Antibody edits against an HTH arsR-type domain-containing protein

The target was an HTH arsR-type domain-containing protein with this sequence: MDEIFSKCDEATKFLKSFSNQNRLIILCCILDQKRNVTEITQLTGLPQASVSNQLALLRENKLIDCEKRHRERLYYIADPRVLEIMQLLHKFFCQ

The starting antibody Fv, with its heavy chain (HC) and light chain (LC) each numbered sequentially, was: VH: QVQLVQSGAEVKKPGASVKVSCKASGYTFTKYFIHWVRQAPGQGLEWMGRIHNKNGSTKYAPRLQDRVTMTRDTSTSTVYMELSSLRSEDTAVYYCARSGLDPGYWFDYWGQGTTVTVSS VL: DVVMTQSPLSLPVTLGQPASISCKSSQSLEFARGRNLLNWFQQRPGQSPRRLIYEASNRDSGVPDRFSGSGSGTDFTLKISRVEAEDVGVYYCMQYIELPATFGQGTRLEIK

Modelled complex:
């Protein structure tokens, strides 16, 4: 029983990362390729400061990470559970 | 059903330009990219570039970026590829293909191809 | 650019026998753990390319189960368990982990 309550808290924290439309849209932009902030900003139409802030939050929670390539940082999904959740959301809400 | 229908064959002289169209149907056009891939006679496939159908952003192959332009018209769900300063080596079949923000959408559908012949 | 190298470039096969095509990339195509951004295409004479396999191993709907893809990282394989006459054509691998997307040189499969 105590293990279930601990797992629920952990699961809730994980799910809260998906309860923001801007974070979901940003995650969608890196499901098929690694992308830099400029590309994600172009695809989402969000202000670059907003994109940068959401990427920082996602990275702090270890859901994404970045790698340096030449003079740019490319963001990618670090947590494989993010890919699974996004695939389910796509199945449920997109066709 | 998803369909990509391209404009007809073109014959051009060196130095001219060609503009090929790709009309999409059967899906939400603005959620996807259109890529262009060409194939010279007896040769393999060469990626030329892509355009995001909603915002019009483009990325071109470095070899072609000075001569290629891609545009789209969201009202007709159509993408255009224009190649300028044509040379004989640009003789090829030009294909459009789509991709999306899911790996499963990458080149799942192709246009029928447009033959462009550049003769001196 | 990611260089894709296919072998063999010419593949004569007896009807009903297996065929195997290799594709190697100059860098890893692993996008996330367990996912490799490599597609296989078939081009029959006079036709547009048709996707057979996406993400290295996922067979498209309507593709016969005699086609299978495998591999990871830099080494990938397309197998046809029993070649049929309709399988004649050129087979291409393509990476899409980064732009420009790049293709192998193609493998021409013929019935001998």

All structures and binding effects described here were predicted by computation, and none was measured in an experiment.

The first design changed HC H to Y at position 52 and HC P to I at position 103. It was predicted to bind more weakly than the starting antibody, which remained the baseline, the best design so far. HC H52 had rested against target L43, and HC P103 against target L31 and D32 in a loop. The variant could not be placed reliably on the target, so its new contacts were unknown.

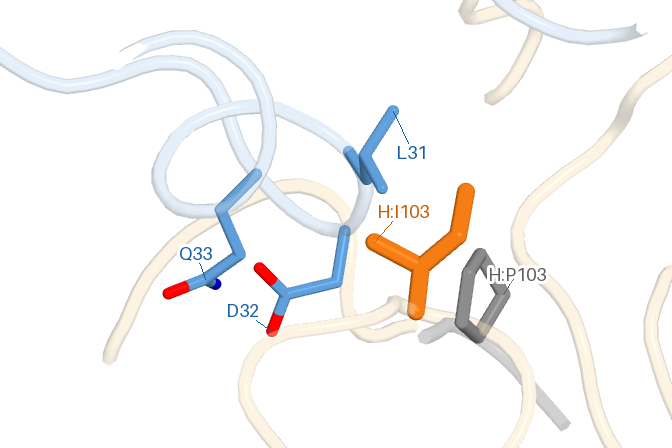
HC P to I at position 103 is overlaid on the baseline pose, with the old side chain gray, the new one orange and target L31, D32 and Q33 blue. In every panel, a dashed line is a polar contact in that particular model; the text goes by what most predictions agree on, which may be fewer bonds.

Pairing HC P to H at position 103 with LC F to D at position 31 was predicted to weaken binding. LC F31 had lain across the target loop from L31 to K34. No dependable structure emerged, but aspartate may have sacrificed that broad cover while bringing a negative charge near target D32.

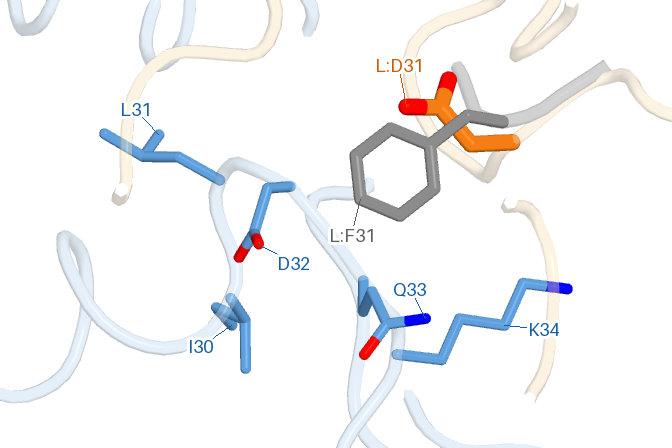
LC F to D at position 31 is overlaid on the baseline pose beside target residues I30 to K34.

With HC Y to D at position 32 and HC L to V at position 101, the antibody was predicted to bind more weakly. HC Y32 had made no consistent contact, whereas HC L101 had nestled against target C28 and C29 in a helix. The shorter valine might not have reached them, although its placement was uncertain and the added charge could also have mattered.

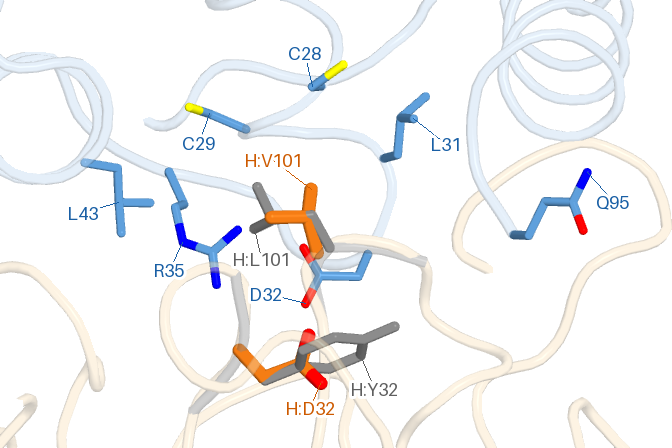
HC L to V at position 101 and HC Y to D at position 32 are overlaid on the baseline pose, with target C28, C29 and L43.

Another design combined HC L to V at position 101 with LC L to G at position 37, and was predicted to bind more weakly. LC L37 had only grazed target D32, but glycine could have removed support for nearby antibody loops. The complex was unresolved. Both valine designs fared poorly, hinting that leucine's reach was useful, though neither tested it alone.

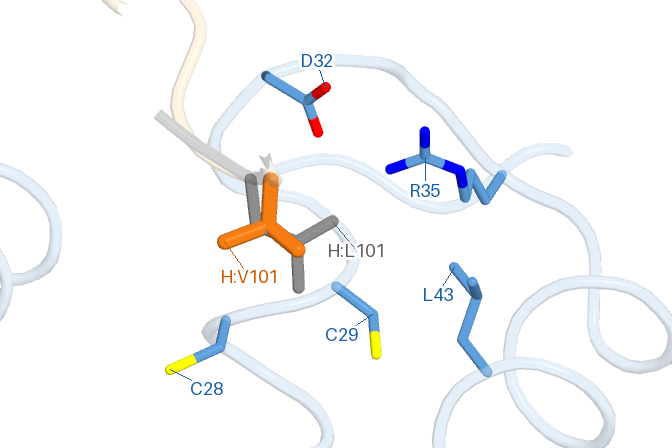
HC L to V at position 101 is superimposed on the baseline pose near target C28 and C29.

Changing HC W to R at position 106 and LC E to Q at position 98 was predicted to weaken binding. HC W106 had hydrogen-bonded to target D32 and leaned on target Q33, while LC E98 had formed a salt bridge with target R69. The new contacts could not be assigned, but losing either the flat ring or the negative charge was a plausible cost.

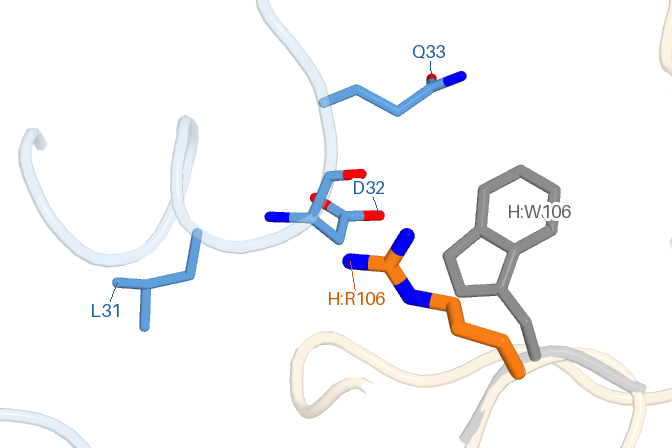
HC W to R at position 106 is overlaid on the baseline pose beside target L31, D32 and Q33.

A design carrying HC Y to T at position 105 and LC F to W at position 31 was predicted to bind more weakly. HC Y105 had pressed against target H90 and hydrogen-bonded to it. Threonine may have been too short to do that, or tryptophan too bulky beside the target loop, but there was no trustworthy structure to decide between them.

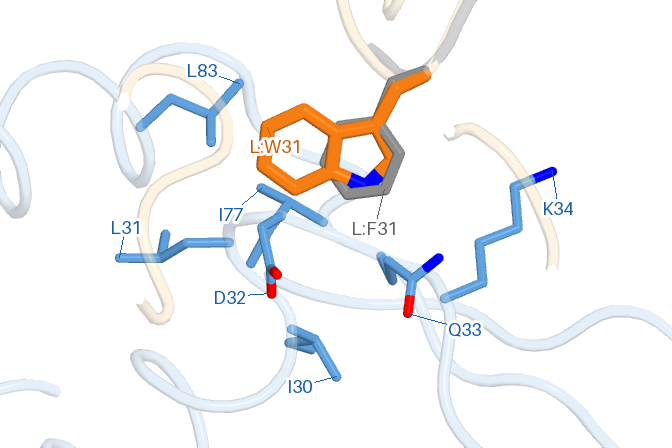
LC F to W at position 31 is superimposed on the baseline pose near target residues I30 to K34, I77 and L83.

Together, HC N to D at position 55 and LC L to D at position 99 were predicted to weaken binding. HC N55 had hydrogen-bonded to the backbone of target Q42, and LC L99 had sat against target Q33. The new arrangement was uncertain. Charged aspartate cannot donate a hydrogen bond as asparagine can, and it lacks leucine's nonpolar surface, so either edit could have hurt.

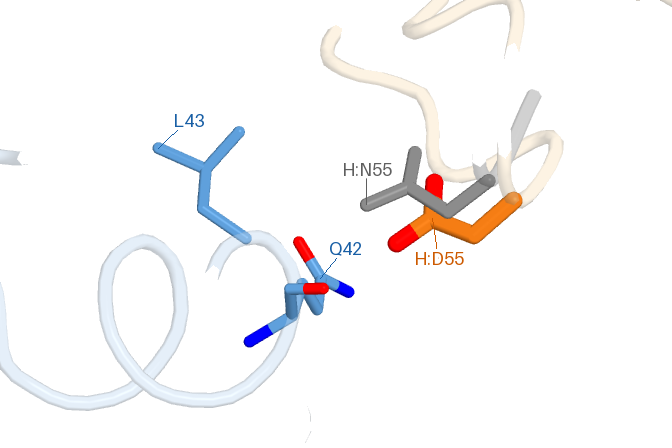
HC N to D at position 55 is shown with target Q42 and L43.

The single edit of LC Y to E at position 96 was predicted to weaken binding. LC Y96 had used its backbone to hydrogen-bond to target Q33. Glutamate could in principle do the same, and with no reliable view of the variant, the contacts did not explain the result.

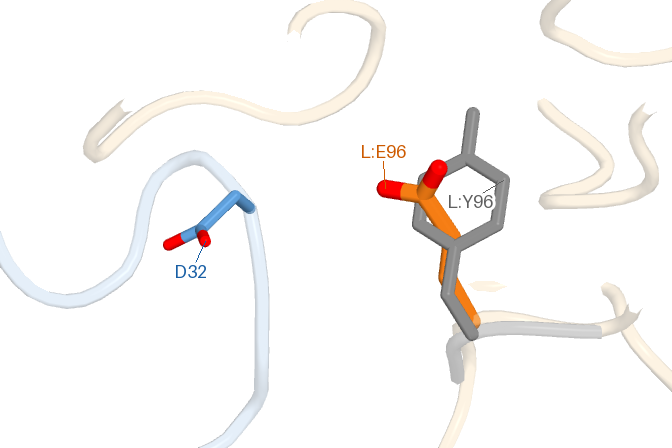
LC Y to E at position 96 is overlaid on the baseline pose near target D32.

Next came HC P to S at position 103 with LC L to Q at position 99, a design predicted to bind more weakly. HC P103 had met target L31 and D32, and LC L99 had met neighboring target Q33. More polar side chains may have fitted this loop less well, though their positions could not be established.

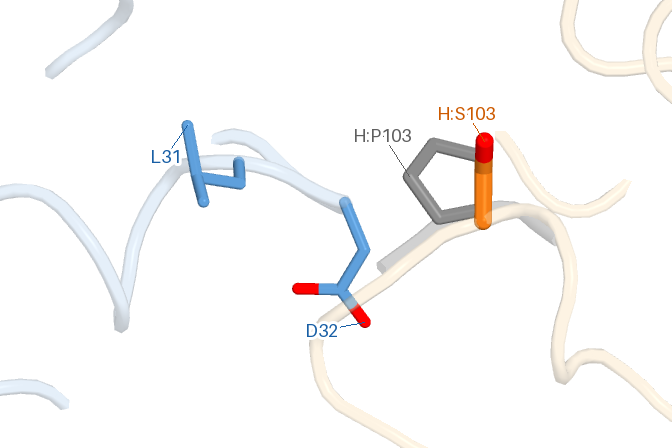
HC P to S at position 103 is superimposed on the baseline pose beside target L31 and D32.

On its own, HC P to I at position 103 was predicted to weaken binding. Proline had touched target L31 and D32, while the isoleucine variant had no well-defined placement. Proline restricts backbone motion and may have steadied the HC loop in this sequence. As with the preceding designs, nothing was carried forward.

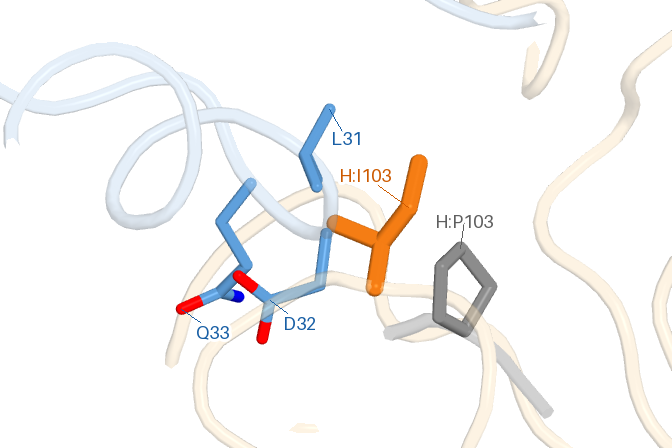
HC P to I at position 103 is overlaid on the baseline pose with target L31, D32 and Q33.

Combining HC H to Y at position 52 with LC F to M at position 31 was predicted to strengthen binding greatly, and both edits entered the baseline. HC Y52 kept histidine's contact with target L43. LC M31 still met target Q33, but exchanged phenylalanine's contacts with target L31, D32 and K34 for target Y76 and I77 on a strand. Nearby, LC A32 settled against target P80 and L83.

Flexible methionine may have reached a nonpolar surface that a rigid ring could not, although the gain could not be assigned to either edit alone. It came despite HC R50 moving close to the similarly charged target R35.

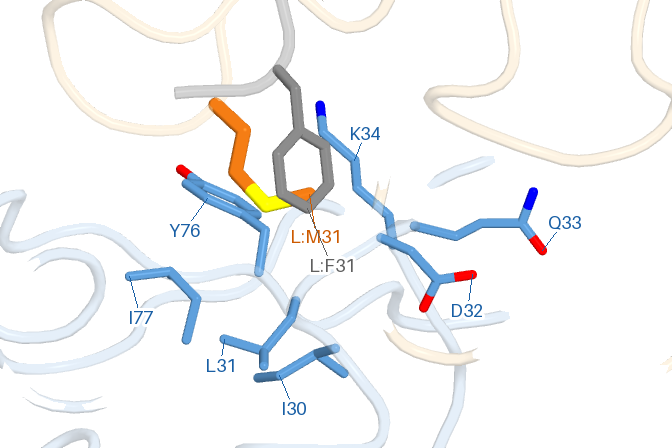
LC F to M at position 31 is shown with target residues I30 to K34, Y76 and I77.

Against this baseline, HC L to Q at position 101 plus LC E to D at position 98 was predicted to weaken binding sharply, and neither was kept. HC L101 had touched target C28. LC E98 had paired with target R69 and rested on target L74, close to the acidic target E67. No reliable complex emerged, but glutamine may have been too polar for the cysteine surface, or aspartate too short for the salt bridge.

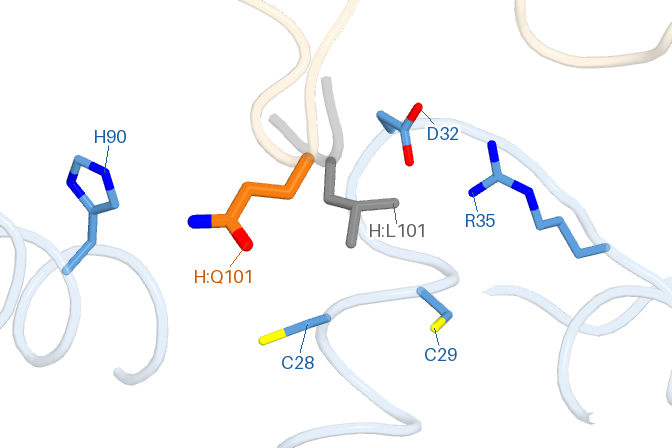
HC L to Q at position 101 is superimposed on the baseline pose near target C28 and C29.

The design with HC G to K at position 100 and HC P to I at position 103 was predicted to bind more tightly and became the baseline. HC K100, like the glycine, only brushed target D32. HC I103 lay against target Q87 in a helix, in place of proline's contacts with target L31 and D32. HC L101 shifted from target C28 to C29, HC D102 met target H90, and HC N55 gained a hydrogen bond to the backbone of target L43. HC R50 no longer sat close to target R35, while LC A32 lost contact with target P80.

These scattered changes suggested a modest repositioning of the antibody. The same isoleucine had been unfavorable in the starting sequence, so either its effect depended on the other edits or the lysine outweighed its cost.

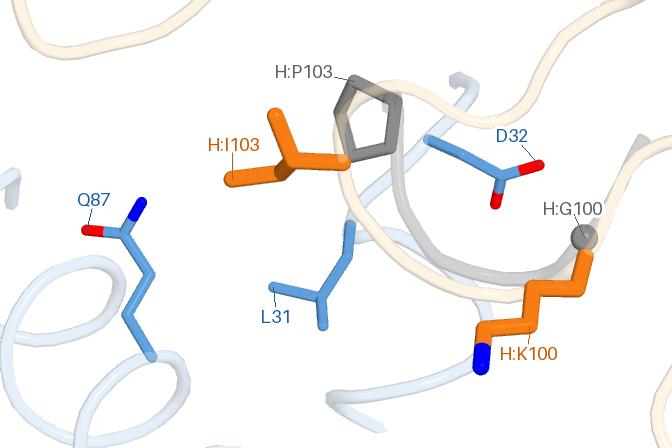
HC P to I at position 103 and HC G to K at position 100 are shown with target L31, D32 and Q87.

Changing HC N to I at position 55 was predicted to weaken binding, so asparagine stayed. Its amide had hydrogen-bonded to the backbone of target Q42 and L43, whereas isoleucine simply rested against target L43. Nonpolar contact apparently did not compensate for leaving that backbone without its polar partner.

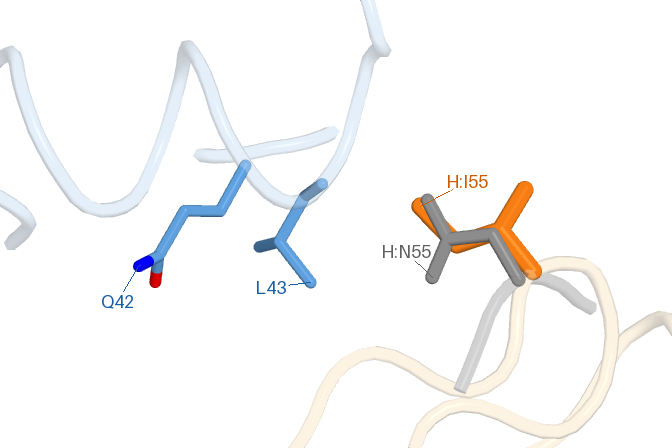
HC N to I at position 55 is shown beside target Q42 and L43.

An edit of LC R to F at position 35 was predicted to leave binding about the same and was not retained. Phenylalanine gave up arginine's hydrogen bond to the backbone of target L31, kept the contact with target L83 and reached target P80. HC I103 picked up target L31 and L83, but HC R50 again approached target R35. The extra nonpolar contact may have roughly balanced the lost bond and the repulsion.

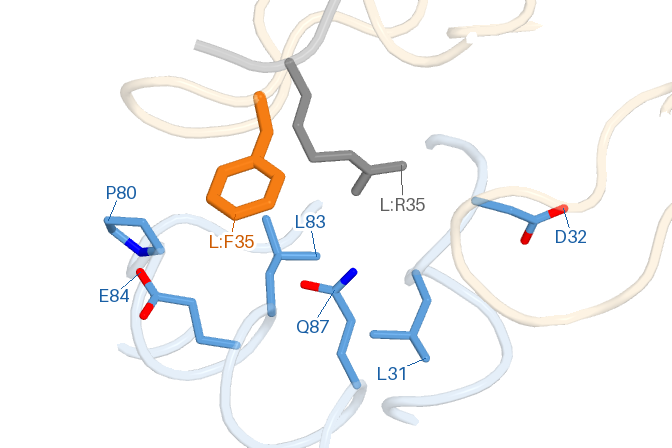
LC R to F at position 35 is shown with target L31, P80 and L83.

With LC L to F at position 99, the antibody was predicted to bind more tightly, and this design became the baseline. Leucine had sat against target Q33, which phenylalanine only skimmed. Elsewhere, HC K59 came against target E39 and formed a salt bridge. The benefit may therefore have been indirect, with the larger ring adjusting how the two antibody chains met the target.

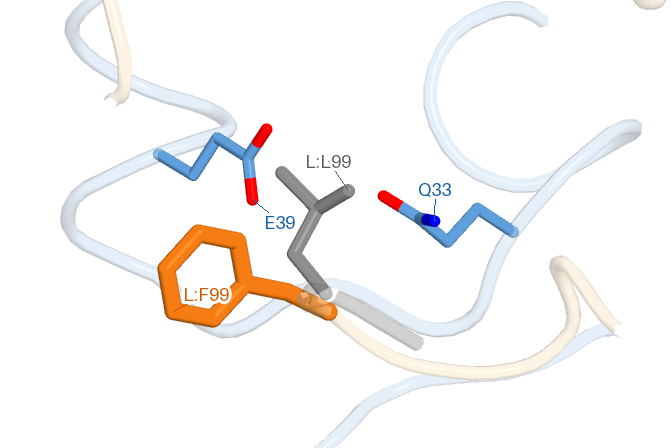
LC L to F at position 99 is shown with target Q33 and E39.

Introducing HC N to Y at position 55 and LC E to Q at position 98 was predicted to weaken binding greatly, leaving the baseline unchanged. The variant's contacts were unresolved. Tyrosine probably could not reproduce asparagine's hydrogen bonds to the backbone of target Q42 and L43, and neutral glutamine could not preserve the salt bridge with target R69.

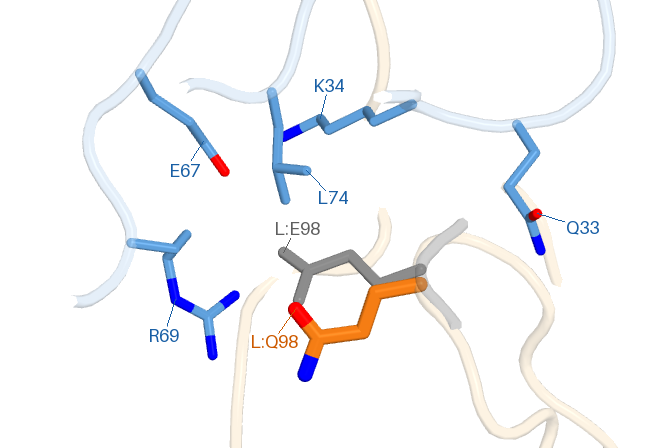
LC E to Q at position 98 is overlaid on the baseline pose near target E67, R69 and L74.

A design with HC Y to L at position 52 and HC K to E at position 59 was predicted to bind far more weakly and was set aside. It removed an aromatic ring from beside target L43 and reversed the charge that had paired with target E39. Repulsion between the glutamates was a plausible cause, but the structure was uncertain and the leucine could have contributed.

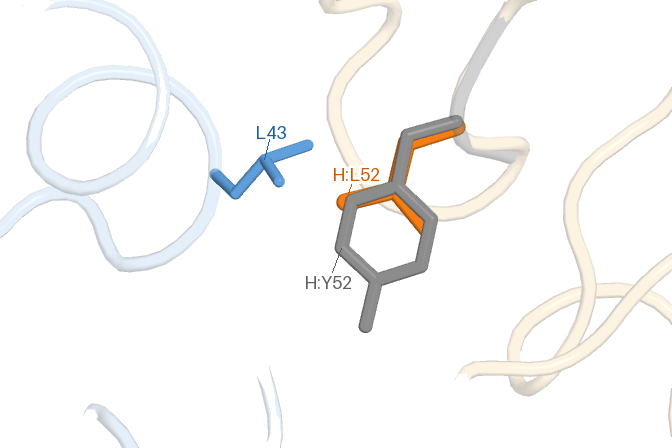
HC Y to L at position 52 is superimposed on the baseline pose beside target L43.

The best design overall carried HC H to Y at position 52, HC G to K at position 100, HC P to I at position 103, LC F to M at position 31 and LC L to F at position 99. It was predicted to bind far more tightly than the start, with a confidently modelled interface. Its sequence was: VH: QVQLVQSGAEVKKPGASVKVSCKASGYTFTKYFIHWVRQAPGQGLEWMGRIYNKNGSTKYAPRLQDRVTMTRDTSTSTVYMELSSLRSEDTAVYYCARSKLDIGYWFDYWGQGTTVTVSS VL: DVVMTQSPLSLPVTLGQPASISCKSSQSLEMARGRNLLNWFQQRPGQSPRRLIYEASNRDSGVPDRFSGSGSGTDFTLKISRVEAEDVGVYYCMQYIEFPATFGQGTRLEIK

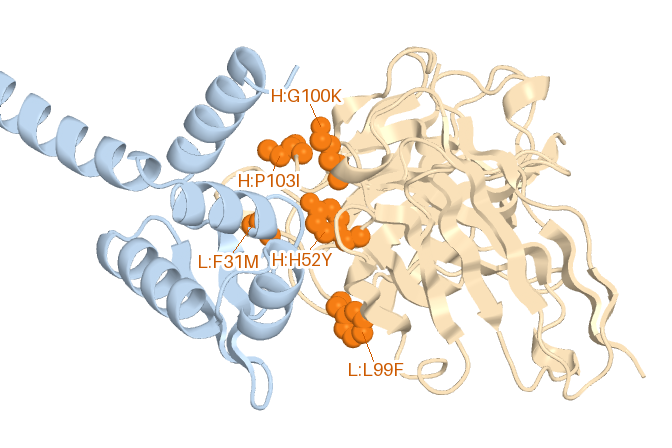
The whole final complex is shown with the target pale blue, the antibody pale orange and the side chains that differ from the start as orange spheres.

Against this target, the predictions favored aromatic side chains at HC positions 33 and 52 against target L43, leucine at HC position 101 against target C29, and flexible methionine at LC position 31 across target Q33, K34 and Y76. LC A32 and LC R35 covered target P80 and L83. HC K100, HC I103 and LC F99 belonged to the favored combination but were not among its main contacts, so their roles may have been indirect.

The predictions also favored polar partners for the target's loop and exposed backbone. HC W106 hydrogen-bonded to target D32, LC R35 to the backbone of target L31, and the backbones of LC Y96 and LC I97 to target Q33 and K34. A small amide at HC position 55 suited the backbone of target Q42 and L43. Charges were matched, with positive HC R50 and HC K59 facing target E39, and negative LC E98 facing target R69, which also hydrogen-bonded to LC Q27.

The predictions disfavored replacing HC N55 with isoleucine or LC Y96 with glutamate. On the less direct evidence of paired edits, they also argued against a shorter or polar side chain at HC position 101, a shorter or neutral one at LC position 98, tryptophan at LC position 31, loss of the rings at HC positions 52, 105 and 106, and acidic residues at HC positions 55 and 59 or LC positions 31 and 99.